Fitting a helical minibinder to a RusA endonuclease

A phenylalanine, set midway along a helix rich in polar residues, marked our site on the target, the RusA family crossover junction endodeoxyribonuclease of Varibaculum cambriense.

Here is the target sequence: MRWVDTATMLPLSFTVMGDPVSQGSMKVVRGKPIHQKQAQLVFWRHNILQKALVAARAHEVPVPINEPVALEMRFYMHRHEHTTFEEAATRPDLDKLVRAVNDGLAPIKGYKFLREDSRVIAVNASKEYAKTNRVGDPEGPRVEITVYRFKGNRKKRGERNER

And here is the 92-residue starting minibinder: DEDDEDDEEDINEVIAEFVAMRKEFDDSEEYIDYLADFLELAREFFEDEIASESDEETAEKTKKYYKKFAKEALKLYAREVRRHRRRRRRRQ

Modelled complex:
């Protein structure tokens, strides 16, 4: 990828175990109330944030990250017993999975890994089946995230964003 | 009512996931901070979801669910704080 070839700092990588949760599943589906899935989404987003903050701390990366970033996301999905394709061409939709990760990394309030979503200049995302359905197994359902940070060509100044 | 029992089951599953997360932390203070951070983020999330919901019935169900969820999550948090304080004291 071309942005990887530019003068980026050392990439930051982390893994979030669990069945990936999508942002777009908020309406009633098949009689299930939408509110019952909201706690699972909040838990998933919080685990994304927690893993990102732990990784940043371990590599002495200051947070919130305010430089431009590119993200790689590899989703490993639970395989249901009867699937049509070898590829994970089933719900949840990939773009909704990406949305949940971005919201986890840059929540509107509270602790942040990214200062804001607009710092993300590129996303490379893929979805495939996990090798096992055992949650918690290193080869089980998860998302693998890599964060590439850019220094940019701006002059260094201790600027706050003016309003 | 039937929604109340489904809500309790869903909440218990999420609380069990939080309990299972304890093993990911070497330090009980870090786990307590993780729970506190979650409680703040969950509060903000549900407040935004309730305020943005145009269907009054759905908003009320979401508010009822959050109150139950927050109560159980606060119980877990309080229990972990008490456990941490006992471990810091001498065996007595």
């Amino acid at each position: 990828m071309r942005w990887v070839d530019t003068a980026t700092m050392l990439p930051l990588s982390f893994t979030v175990m669990g069945d990936p949760v999508s942002q777009g599943s908020m309406k009633v589906v098949r009689g299930k109330p939408i509110h019952q899935k909201q706690a699972q989404l909040v838990f998933w987003r919080h685990n994304i944030l927690q893993k990102a903050l732990v990784a940043a701390r371990a590599h002495e990366v200051p947070v919130p990250i305010n430089e431009p970033v590119a993200l790689e996301m590899r989703f490993y999905m639970h395989r249901h017993e009867h699937t049509t394709f070898e590829e994970a061409a089933t719900r949840p939709d990939l773009d909704k999975l990406v949305r949940a990760v971005n919201d986890g990394l840059a929540p509107i309030k509270g602790y942040k890994f990214l200062r804001e979503d607009s710092r993300v200049i590129a996303v490379n995302a893929s979805k495939e089946y996990a090798k096992t359905n055992r949650v918690g197994d290193p080869e089980g359902p998860r998302v693998e995230i890599t964060v590439y940070r850019f220094k940019g060509n701006r002059k260094k100044r201790g600027e706050r964003n003016e309003r | 009512d039937e929604d109340d029992e489904d809500d309790e089951e869903d909440i218990n599953e999420v609380i069990a996931e939080f309990v299972a997360m304890r093993k990911e932390f070497d330090d009980s203070e870090e786990y307590i901070d993780y729970l506190a951070d979650f409680l703040e983020l969950a509060r903000e999330f549900f407040e935004d979801e309730i305020a943005s919901e145009s269907d009054e019935e759905t908003a009320e169900k979401t508010k009822k669910y959050y109150k139950k969820f927050a109560k159980e999550a606060l119980k877990l948090y309080a229990r972990e704080v008490r456990r941490h304080r006992r471990r810091r004291r001498r065996r007595q």

Every structure and every shift in binding came from computation, and none was checked by experiment.

At the start, binder helix 1 lay against that phenylalanine, target F43. Helix 2 ran past target Q38, V42 and H46, and helix 3 met target H35, Q36 and A39. Each step mutated the best design so far, which we will call the reference, and was judged against it. All mutations were in the binder.

1. We began in helix 1 with E17Q and F18M, and predicted binding was stronger. Both positions rested against target F43 before and after. An uncharged glutamine and a flexible methionine may have fitted around the ring more comfortably, though their effects could not be separated. The pair entered the reference.

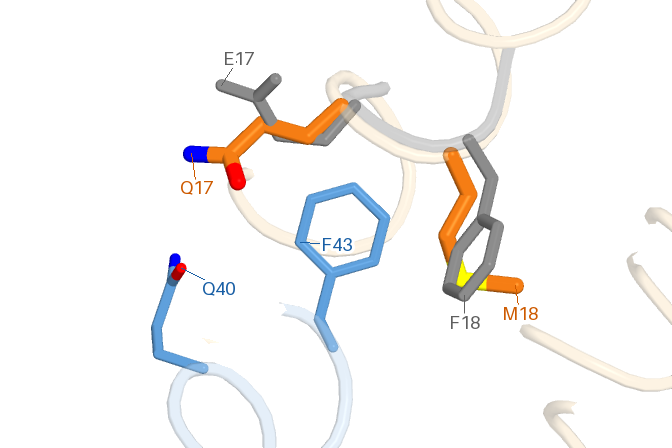
E17Q and F18M beside target Q40 and F43, with old side chains in gray, new ones in orange and target residues in blue. In every panel, a dashed line is a polar contact in that particular model; the text counts only contacts that most of the models share.

2. F45Q, in helix 2, was predicted to be harmless. The phenylalanine had leaned on target Q38 and V42; the glutamine stayed against V42 and formed hydrogen bonds to target Q38 and R45. Polar bonds apparently made up for the missing ring. With no gain, the reference kept F45.

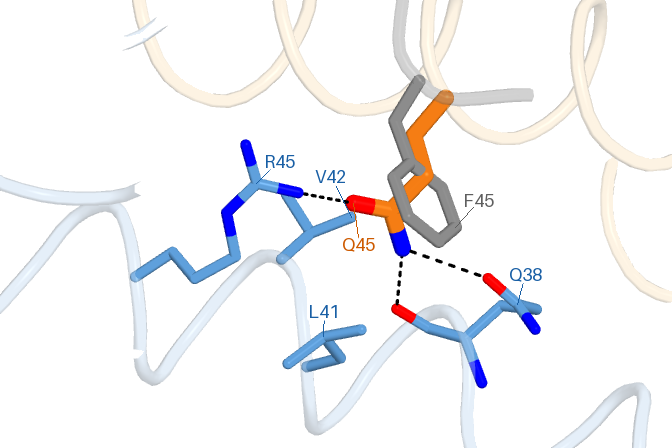
F45Q with target Q38, L41, V42 and R45.

3. With Y65S, in helix 3, predicted binding was weaker. Tyrosine had covered target H35, Q36 and A39 and hydrogen-bonded to the Q36 backbone. Serine reached only H35, and binder D7 also lost its hydrogen bond to Q36. A hydroxyl was probably of little use without the ring's bulk and reach, and Y65 stayed.

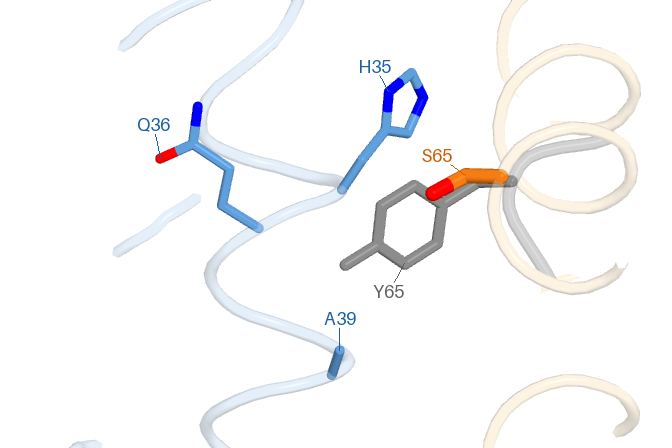
Y65S with target H35, Q36 and A39.

4. E44D and Y65A together were predicted to be harmful. In helix 2, the shorter acid still met target K109. Alanine, however, made no lasting contact where tyrosine had been, and binder T62 came away from target H35. The previous step made the missing ring the likelier cause. Neither mutation was kept.

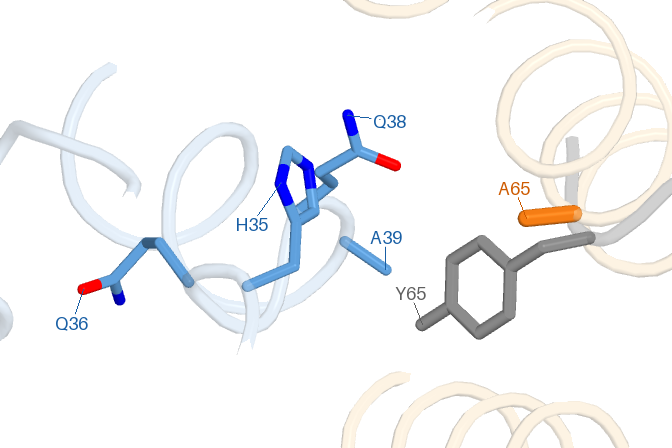
Y65A beside target H35, Q36, Q38 and A39.

5. Next came F38Y and E49T, both in helix 2, and predicted binding weakened. Binder F38 had nestled among target V42, F43 and H46, while E49 had hydrogen-bonded to target Q38. The variant could not be placed reliably on the target, so a crowded hydroxyl or a threonine too short to reach remained guesses. The reference stood.

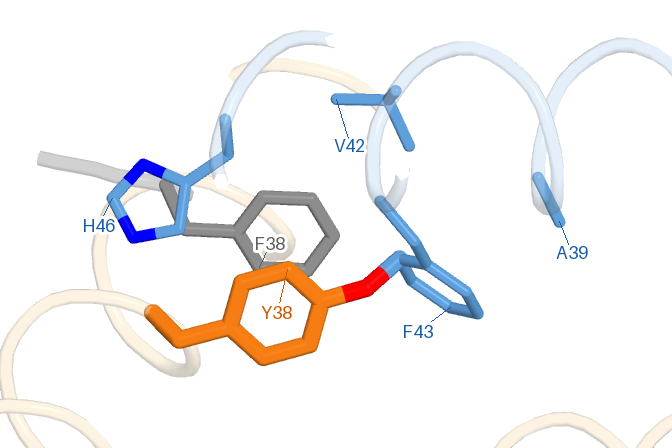
F38Y among target A39, V42, F43 and H46.

6. The combination of E24R, A42S, F45L and Y65I was predicted to be very harmful, and was dropped. In the reference, E24 formed a salt bridge with target K51, A42 grazed target V42, and the rings of F45 and Y65 lay against the target. No dependable arrangement emerged for the variant. Losing the tyrosine and putting a positive charge near a lysine were both plausible costs.

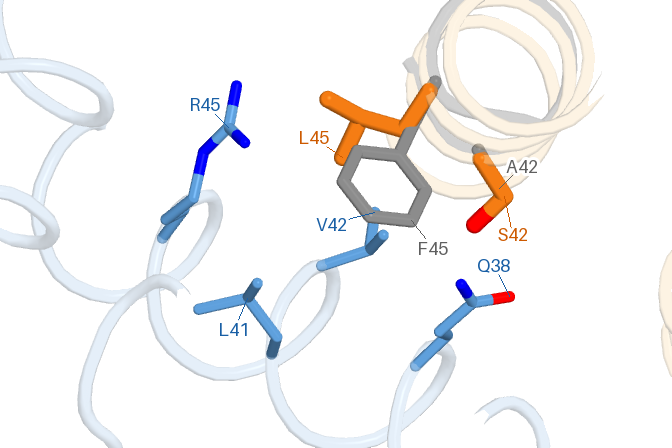
F45L and A42S, overlaid on the earlier design's pose, with target Q38, L41, V42 and R45.

7. D6K, early in helix 1, left predicted binding about the same. Aspartate had only brushed target K32 and Q36, and lysine settled against Q36. Since even a charge reversal made little difference, this position seemed to contribute little at this stage. The reference retained D6.

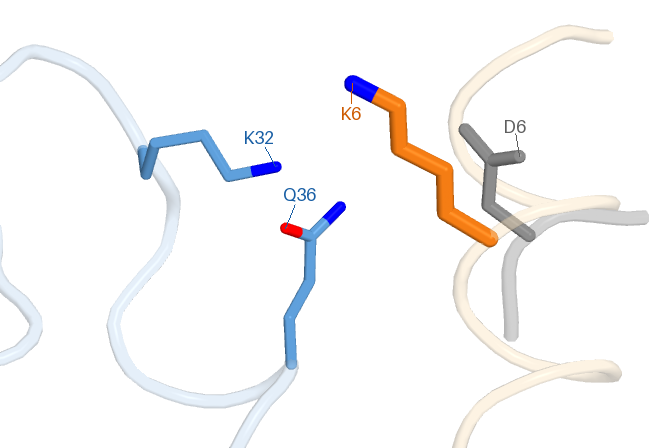
D6K near target K32 and Q36.

8. Predicted binding was weaker when M18F restored the original phenylalanine alongside A42V. Position 18 still touched target F43, and the new valine made fuller contact with target V42, but binder Y34 lost its hydrogen bond to target N47. Extra bulk at either position may have nudged the helices out of their fit. Both mutations were left behind.

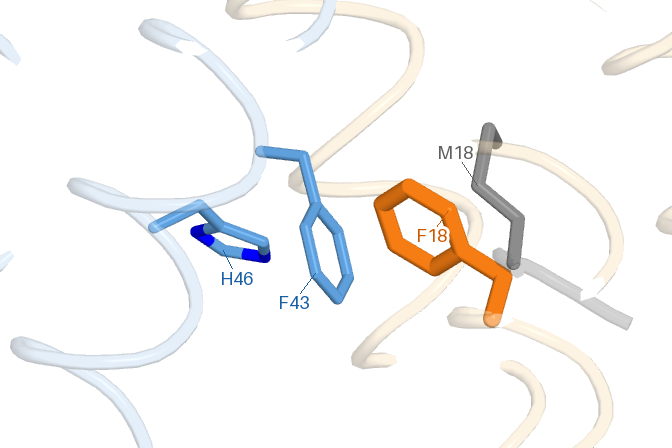
M18F with target F43 and H46.

9. A single mutation in helix 2, L41F, made predicted binding much stronger. Leucine had reached only target H46, whereas phenylalanine spread across target V42, R45, H46 and L49. Nearby, binder D37 gained hydrogen bonds to target H46 and Q50. The broader ring probably filled space that leucine had left open, outweighing losses such as the salt bridge from binder E24 to target K51. This became the reference.

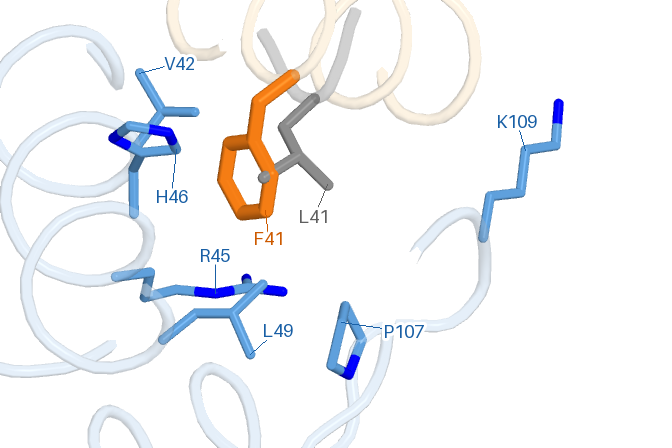
L41F with target V42, R45, H46, L49, P107 and K109.

10. E5M, D37N, F46L and D48Q were jointly predicted to be very harmful. Position 5 had no stable contact either way, but the others, all in helix 2, each gave something up. Asparagine 37 lacked the aspartate's hydrogen bonds to target H46 and Q50, leucine 46 lost touch with target Q38, and glutamine 48 could not keep the salt bridge to target K109. Any of these might have mattered, and none of the mutations was kept.

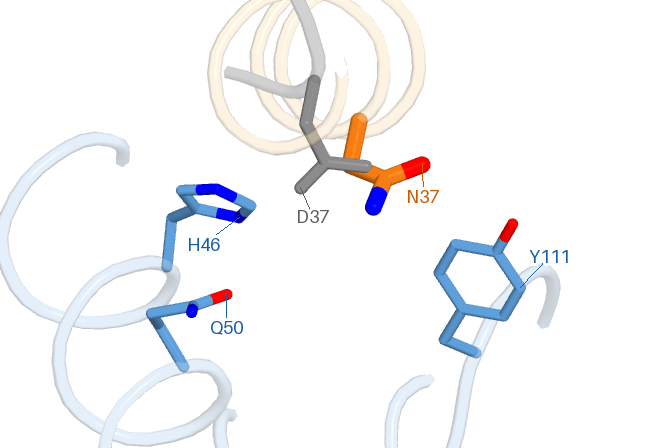
D37N beside target H46, Q50 and Y111.

11. With D6A, D7E, M18E and F38I, predicted binding was much weaker. Alanine removed a salt bridge that D6 by now made with target R30, while position 7 stayed out of steady contact. Glutamate 18 put a charge against target F43, and isoleucine 38 no longer reached target V42. The binder shifted, and its Q17 and M21 left F43, suggesting that the cover around that ring had been disturbed. The reference was unchanged.

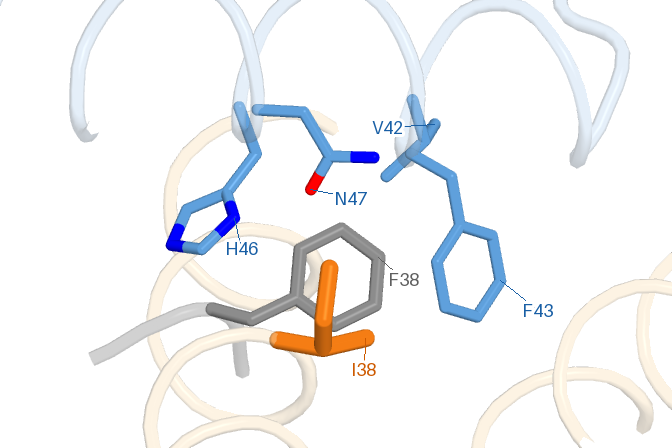
F38I with target V42, F43, H46 and N47.

12. D6R with F46L also weakened predicted binding greatly, and was discarded. Arginine gave up the salt bridge to target R30, a like charge, and merely skimmed target H35. Leucine again failed to reach target Q38. F46L had now figured in two large losses, which cast suspicion on it, although it was never tested alone.

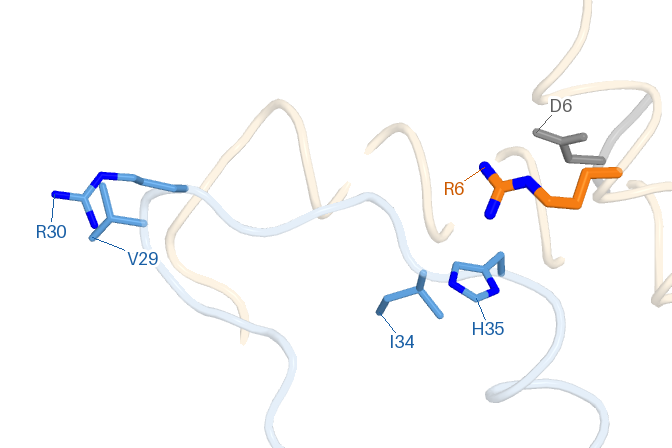
D6R near target V29, R30, I34 and H35.

13. E9K, E44D, E49L and K61R were predicted to be helpful as a group. Leucine 49 lay against target H35 and Q38, where glutamate had only grazed Q38, and arginine 61 gave helix 3 a new contact with target I34. Aspartate 44 stayed beside target K109, while lysine 9 forfeited a salt bridge to target R30. Elsewhere, binder D3 and D55 paired with target K27 and K32, though binder D48 lost its bridge to K109. A wider hold on the target's strands may explain the gain. All four mutations were carried forward.

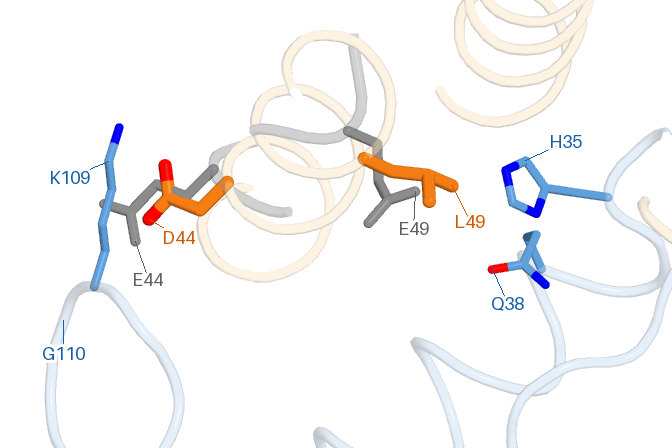
E49L and E44D with target H35, Q38, K109 and G110.

14. M18V, M21H, A42Y and R61V gave much weaker predicted binding. Positions 18 and 21 still met target F43, and tyrosine 42 added contact with target A39 and V42. Valine 61, however, let go of target I34, and binder D3 and E53 lost their links to target K27 and H35. The bulky tyrosine or the loss of arginine's reach may have loosened the hold on the strands, and the methionines may have fitted F43 better. The reference stood.

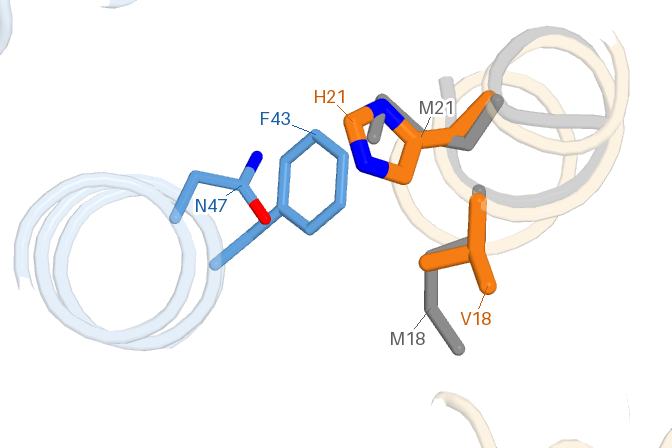
M21H and M18V beside target F43 and N47.

15. Y34Q, in helix 2, was predicted to be harmless. Tyrosine had touched target H46 and hydrogen-bonded to target N47. Glutamine lay against target Q50 instead, and binder E13 gained a hydrogen bond to target Q40. The exchange seemed roughly even, and Y34 remained.

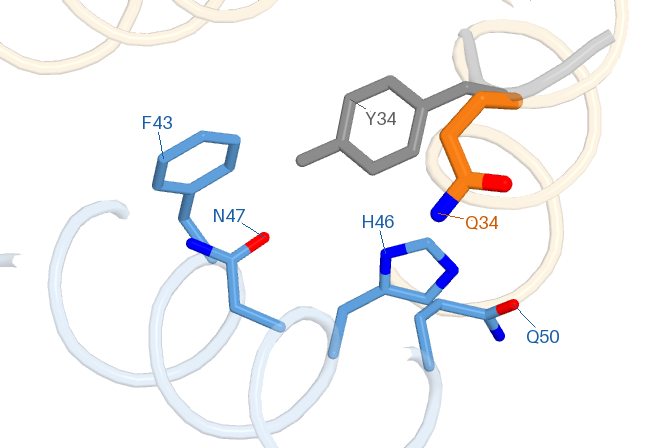
Y34Q with target F43, H46, N47 and Q50.

The best design was therefore the one from step 13, carrying E9K, E17Q, F18M, L41F, E44D, E49L and K61R. Its predicted binding was much stronger than at the start, and its interface was modelled with confidence.

Here is its sequence: DEDDEDDEKDINEVIAQMVAMRKEFDDSEEYIDYLADFLEFARDFFEDLIASESDEETAERTKKYYKKFAKEALKLYAREVRRHRRRRRRRQ

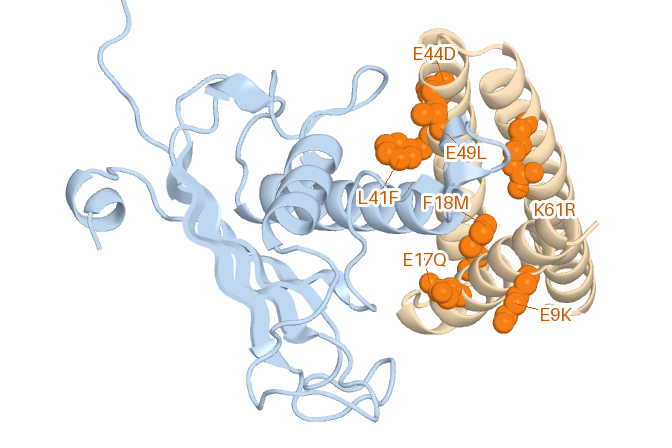
The whole final complex, with the target in pale blue, the binder in pale orange and side chains that differ from the start as orange spheres.

So what did this target want? The predictions most clearly favored two aromatic residues on the binder: phenylalanine at 41, spanning target V42, R45, H46 and L49, and tyrosine at 65, beside target A39. On the less direct evidence of grouped mutations, they favored uncharged side chains around target F43, supplied by Q17, M18, M21 and F38. They also leaned toward aspartate at 37 for hydrogen bonding, phenylalanine at 46 against target Q38, and leucine at 49 with arginine at 61 to reach the strands. Binder positions 34 and 45 each tolerated glutamine. What the predictions disfavored was a small side chain at 65, along with combinations that shrank F46, replaced F38, enlarged A42 or buried an acid against target F43.